# Mutating a minibinder against a Chlamydia aldolase

The target is a probable dihydroneopterin aldolase from Chlamydia: MLLYRLDIADFRVWVSIGVSEQERHYPQPVLVSLSLFFKEEPKACSTDKVSDSVCYAELVSLIEEVATNNPCALIERLAKVLLEKIEKALAGQVSRIDLRVSKERPPIPDLLSPVSFSISREVP

The starting design is an 85-residue minibinder: GLSPAQTAALYENRLADFLEALEENRRNGGGYGPEPIMAAAFKMALDYFKFTGDREVLRYVLEELRREDADYAAELVARYRAALQ

The site draws on two stretches of the target. One includes the strand residues R12 and W14, the loop residue S20, the helical Q22, E23 and H25, and then Y26 and P27 in a loop leading to Q28 and P29 on a strand. The other is a proline-rich loop carrying R105, P106, P107 and P109.

All the structures and binding outcomes described here come from computation, and none has been measured. Each trial mutates the best design so far, called the reference, and is compared with it.

## The early turns of helix 1

Trial 1 makes the mutation L10Q in the binder's first helix. The modeled complex suggests that it loosens binding relative to the starting design. Neither version settles into a reliable position on the target, so contacts cannot explain the result. Chemically, a hydrophobic side chain has given way to a polar amide of similar size. The reference keeps L10.

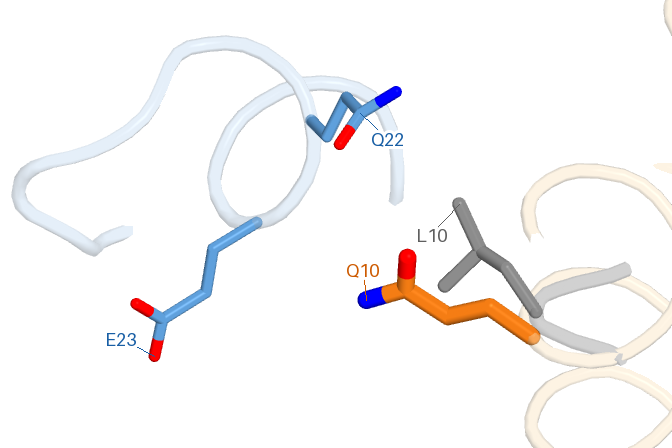
L10Q near target Q22 and E23, with the old binder laid onto the new pose, the old side chain in gray, the new one in orange and target residues in blue. These views use one predicted model apiece and draw its polar contacts as dashes; the discussion ignores those that don't recur across predictions.

Trial 2 tries L10P at the same position, and the predicted effect on binding is negative. The binder's placement is again uncertain. Proline lacks the backbone NH that a helix uses for hydrogen bonding, so it may distort helix 1, though the loss of leucine itself could underlie both this result and the glutamine one.

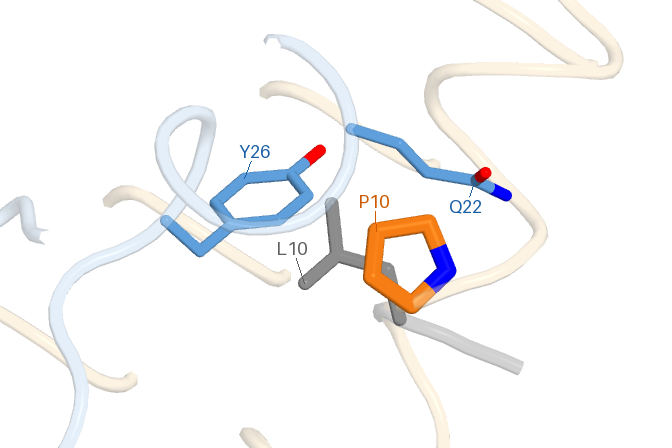
L10P near target Q22 and Y26, with the old binder laid onto the new pose.

Trial 3 moves one residue back, and the takeaway for A9S is that predicted binding holds about steady. Serine adds a hydroxyl while staying small, which this position seems to tolerate, although there is still no dependable interface to inspect. The mutation is not carried forward.

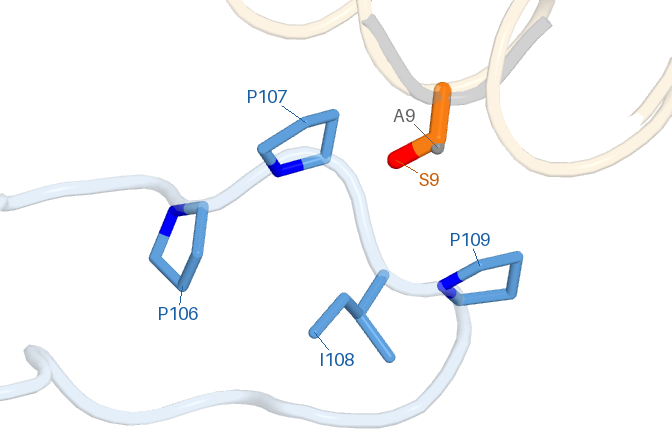
A9S beside target P106, P107, I108 and P109.

Trial 4 combines A9G, N13L and E20K along helix 1. This variant is one to drop, as it is predicted to bind worse. It adds backbone flexibility, removes a polar amide and reverses a charge all at once. With no trustworthy complex before or after, the loss cannot be assigned to any one of them.

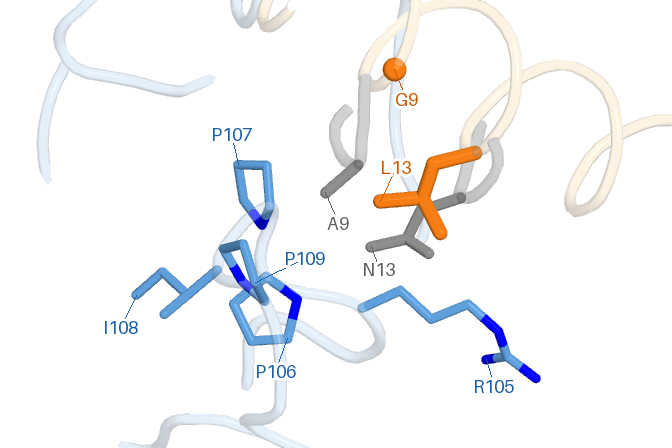
N13L and A9G beside the target loop from R105 to P109.

## Helix 2 and target Y26

Trial 5 makes M44V in the binder's second helix. Predicted binding goes up sharply, and the variant becomes the reference. The binder now takes a well-defined position, with its V44 resting against the ring of target Y26.

Methionine is long and flexible, whereas valine is compact and has few conformations to give up on binding. A plausible reading is that the shorter side chain lets helix 2 seat against the tyrosine, though the earlier placement is too uncertain to show what methionine was doing.

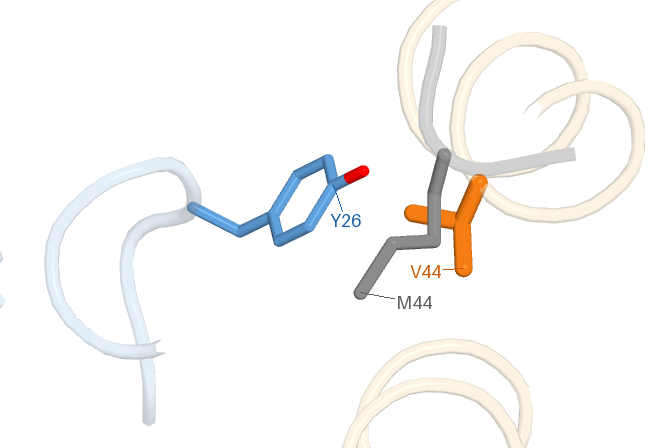
M44V beside target Y26.

## Helix 1, target W14 and the proline-rich loop

Trial 6 introduces A5G, N13E and A21S in helix 1. The variant probably binds much less strongly than the reference and is set aside. In the reference, binder A5 only grazes target P109, while binder A21 lies against target W14. Binder N13 leans on target R105 and hydrogen bonds to the backbone of target R105 and P106. After the mutations, the binder has no clear position.

Asparagine can donate hydrogen bonds to backbone carbonyls and glutamate cannot, which may matter here. However, glycine also weakens helices, and serine brings a polar group to a nonpolar contact, so any of the three could contribute.

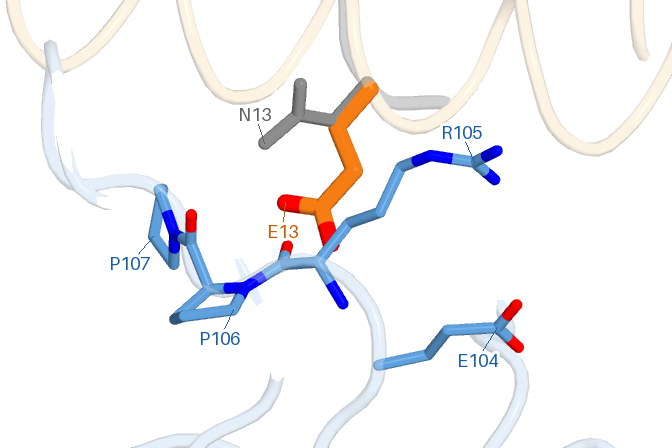
N13E near target E104, R105, P106 and P107, with the variant laid onto the earlier design's pose.

Trial 7 makes F18G, further along helix 1. Modeling suggests that it greatly loosens binding, so the reference stands. Binder F18 lies against target W14 and P27, and with glycine in its place the complex is no longer well defined. Aromatic rings pair well with both tryptophan and proline. Removing this one probably leaves a gap, as well as making the helix more flexible.

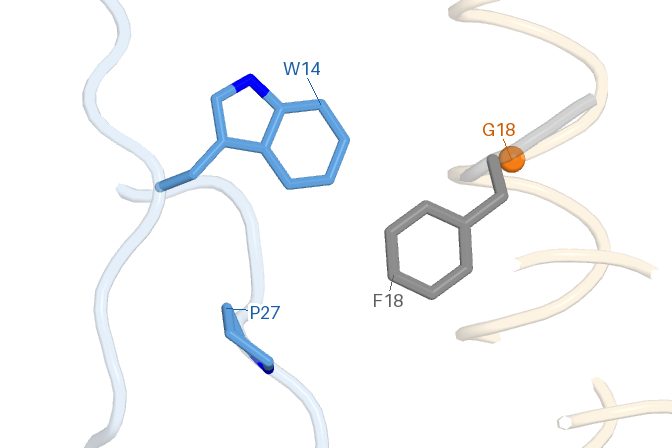
F18G beside target W14 and P27.

Trial 8 tries F18Y at the same position. The computed effect on binding is positive, and Y18 joins V44 in the reference. Where phenylalanine offered only nonpolar contact, tyrosine stays against target W14 and forms a hydrogen bond to the backbone of target P27. Elsewhere, binder L10 comes into contact with target Y26.

Read together, the two trials at position 18 suggest that the ring supplies the fit and the hydroxyl adds a polar bond without disturbing it.

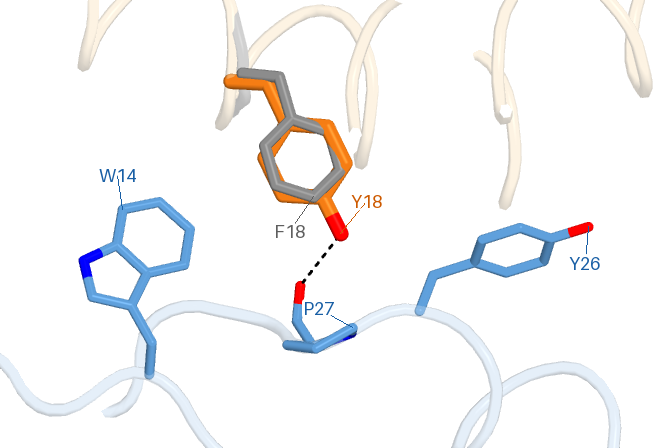
F18Y among target W14, Y26 and P27.

Trial 9 pairs Q6Y with R14V in helix 1. The takeaway is that predicted binding deteriorates badly, and neither mutation is kept. In the reference, binder Q6 only skims target P107 and P109, but binder R14 runs along target Y26 and Q28 and hydrogen bonds to the backbone of target R105. The variant cannot be placed with confidence.

Valine has neither arginine's reach nor its hydrogen bond donors, which makes R14V the likelier cause. The bulky tyrosine at position 6 is not tested separately and may share the blame.

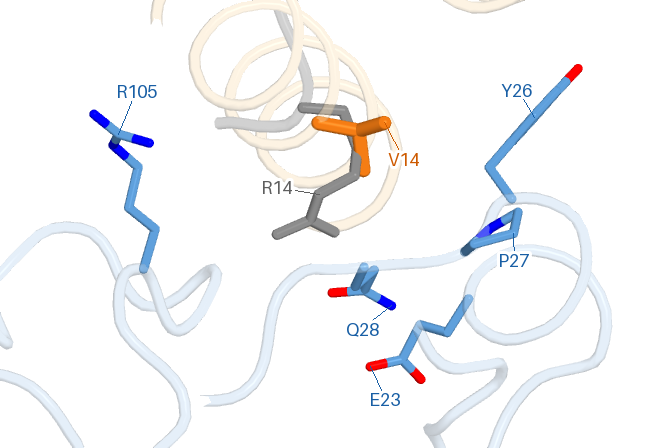
R14V among target E23, Y26, P27, Q28 and R105.

Trial 10 makes Q6E alone. The variant is predicted to bind worse and is dropped. Glutamate brushes target P107 and P109 as lightly as glutamine does, so the contacts do not explain the loss. Because the two side chains are almost the same shape, the added negative charge is a reasonable suspect.

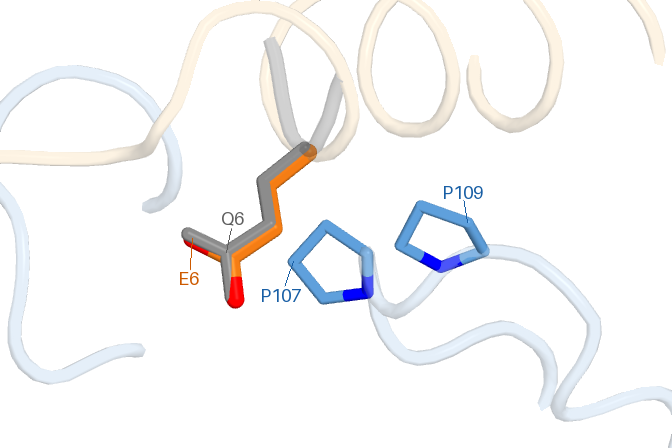
Q6E near target P107 and P109.

## Around target H25, and the loop between the helices

Trial 11 combines N25D, late in helix 1, with K43E in helix 2. Predicted binding goes up, and both mutations enter the reference. Binder position 25 has no lasting contact with the target in either form. Binder K43 simply rests against target H25, whereas E43 hydrogen bonds to that histidine and lies against target Y26. Binder A16 also picks up contact with target R105.

A carboxylate is a good acceptor for a histidine NH, so K43E offers the more direct explanation. An indirect contribution from N25D remains possible.

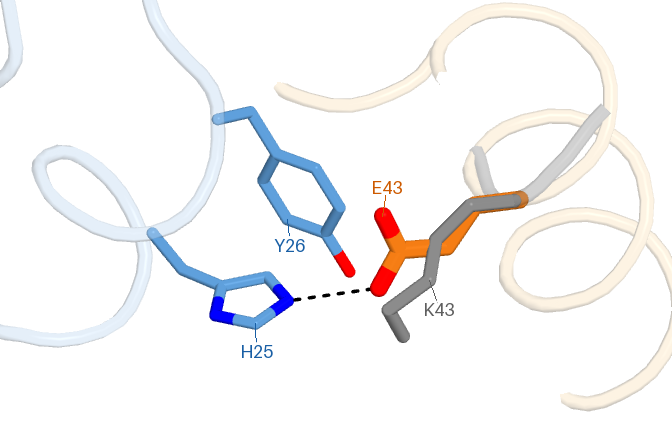
K43E beside target H25 and Y26.

Trial 12 makes G31R in the binder loop between helices 1 and 2. The variant probably binds about as strongly as the reference, which stays unchanged. Neither glycine nor arginine holds a contact with the target here, which may be why such a large change in size and charge matters so little.

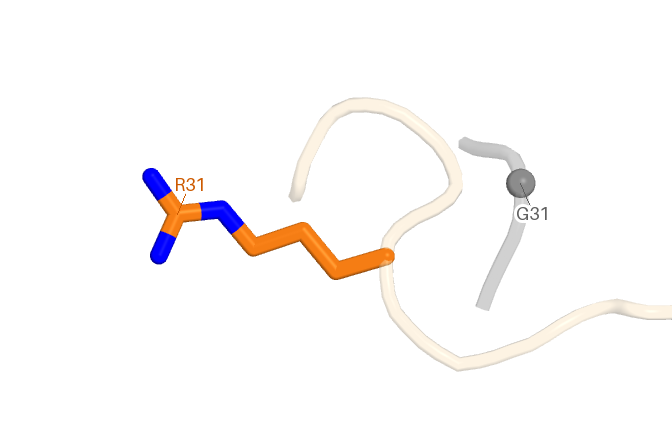
G31R, with the old binder laid onto the new pose and no target residue near enough to draw.

## The helix 1 face toward target Q22 and E23

Trial 13 makes L10D. The modeled complex suggests that it loosens binding severely, and leucine stays. Binder L10 nestles among target Q22, E23, Y26 and P107. Aspartate gains a hydrogen bond to target Q22 and still meets E23 and P107, but it loses Y26 and puts its negative charge close to that of target E23.

The neighbors shift too. Binder L2 and T7 lose their hydrogen bonds to target Q22, and L2 moves over to target P107, while binder Y11 meets target Q22 and binder D17 meets target R105. Glutamine, proline and aspartate all fare worse than leucine, which suggests a need for a hydrophobic, helix-friendly residue. Charge repulsion probably adds to the cost of aspartate.

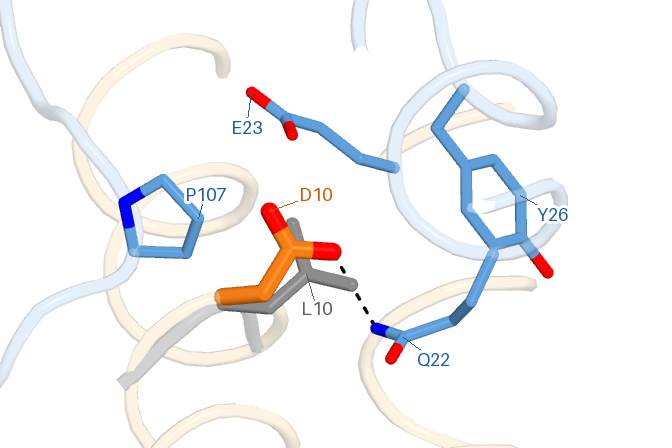
L10D among target Q22, E23, Y26 and P107.

Trial 14 makes T7K, a turn earlier in the helix, and the takeaway is that computed binding holds roughly steady. Binder T7 hydrogen bonds to target Q22, which lysine only grazes, and binder A16 loses its contact with target R105. That hydrogen bond appears to be worth little, as is common where water can replace a partner. The reference retains T7.

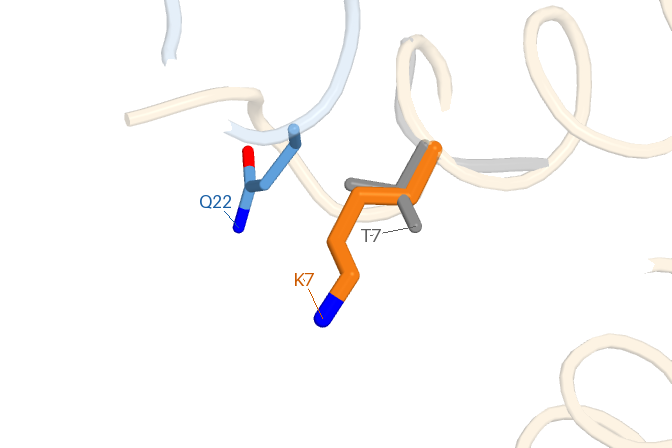
T7K near target Q22.

Trial 15 combines T7K with A9E. This variant is predicted to bind worse, so it is dropped. Lysine behaves as before. Binder A9 sits against target P107 and P109, whereas glutamate finds no stable contact. Hydrogen bonds from the binder's L2 backbone to target Q22 and from binder N13 to the target's P106 backbone disappear, and binder D17 replaces A16 in lying against target R105.

Since T7K alone is neutral on the same reference, the comparison points to A9E. Given the earlier tolerance of serine, the target's prolines seem to suit a small neighbor better than a long, charged one.

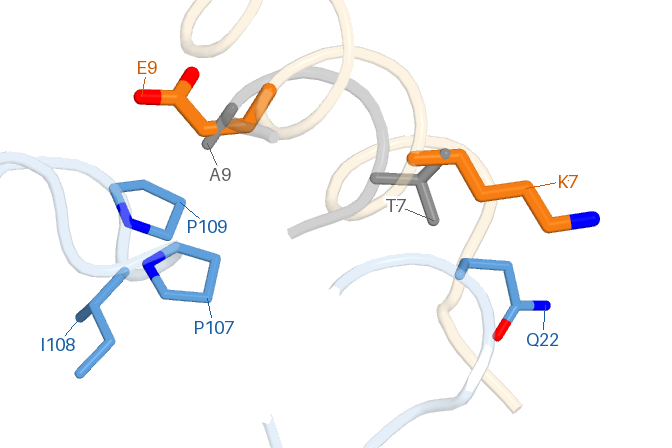
A9E and T7K with target Q22, P107, I108 and P109.

## Between target W14, P29 and R105

Trial 16 combines D17I in helix 1 with G31R and G33N in the following loop. Predicted binding goes up, and all three are carried forward. Binder D17 touches target W14 and P29 and forms a salt bridge with target R105. Isoleucine gives up the salt bridge and fits against all three residues. Neither loop position engages the target steadily, before or after.

Across the interface, binder N13 gains contact with target P107, binder I37 reaches target W14, and binder R14 adds a hydrogen bond to the backbone of target E23. In exchange, binder L2 loses its backbone hydrogen bond to target Q22, binder A9 leaves target P107, and binder L10 leaves target Y26.

A tryptophan, a proline and the hydrocarbon stem of an arginine make a largely nonpolar surface, which plausibly suits isoleucine better than aspartate. G31R alone is neutral, but no variant separates D17I from G33N, so the gain belongs to the combination.

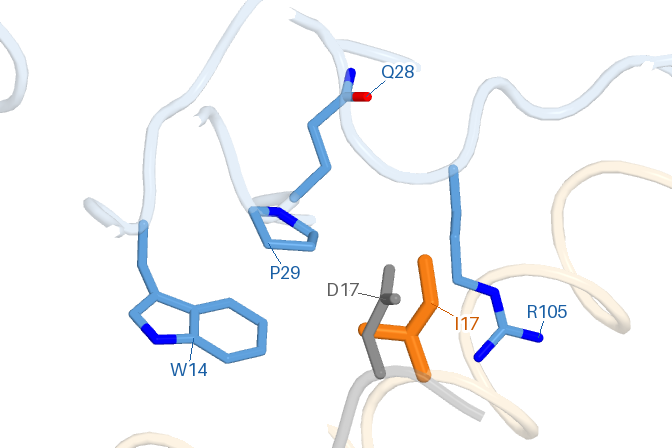
D17I among target W14, Q28, P29 and R105.

## The interface as a whole

The best design overall carries D17I, F18Y, N25D, G31R, G33N, K43E and M44V. It is predicted to bind far better than the starting design, with a confidently modeled interface.

Its sequence is: GLSPAQTAALYENRLAIYLEALEEDRRNGGRYNPEPIMAAAFEVALDYFKFTGDREVLRYVLEELRREDADYAAELVARYRAALQ

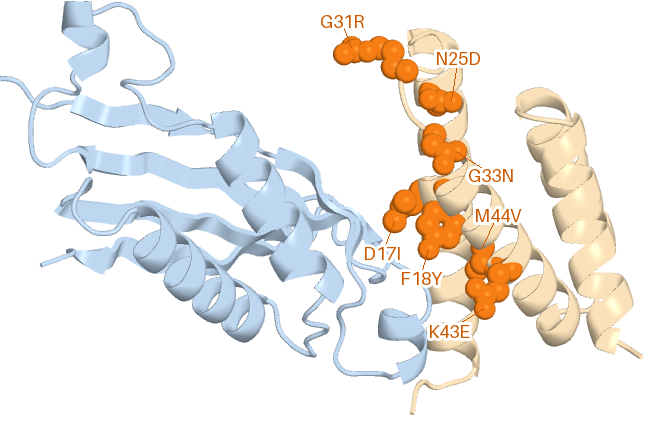
The whole final complex, with the target in pale blue, the binder in pale orange and the side chains that differ from the start as orange spheres.

The predictions favor a binder that covers the target's W14 and Y26. Target W14 is met by the binder's I17, Y18, A21 and I37. The clearest preference there is for an aromatic ring at 18, with tyrosine also bonding to the target backbone, while a hydrophobic residue at 17 is a likely benefit. Target Y26 is met by the binder's Y11, R14, E43, V44 and D47, and compact valine at 44 is strongly favored over methionine.

Around that core, the models favor leucine at binder position 10 and a small residue at 9. They also support hydrogen bond donors at 13 and 14 that reach the target backbone, and an acceptor at 43 for target H25, although these three positions are only tested in combinations. Binder E20 and E24 form salt bridges with target R105 and R12, respectively, whose individual worth is untested.

The predictions argue against removing the ring at binder position 18, putting a polar residue or proline at 10, or adding an acid at 6 or 9. Shortening binder R14 also looks risky. In these models, a new hydrogen bond accompanies better binding when the nonpolar fit around it is preserved and no like charges are pushed together.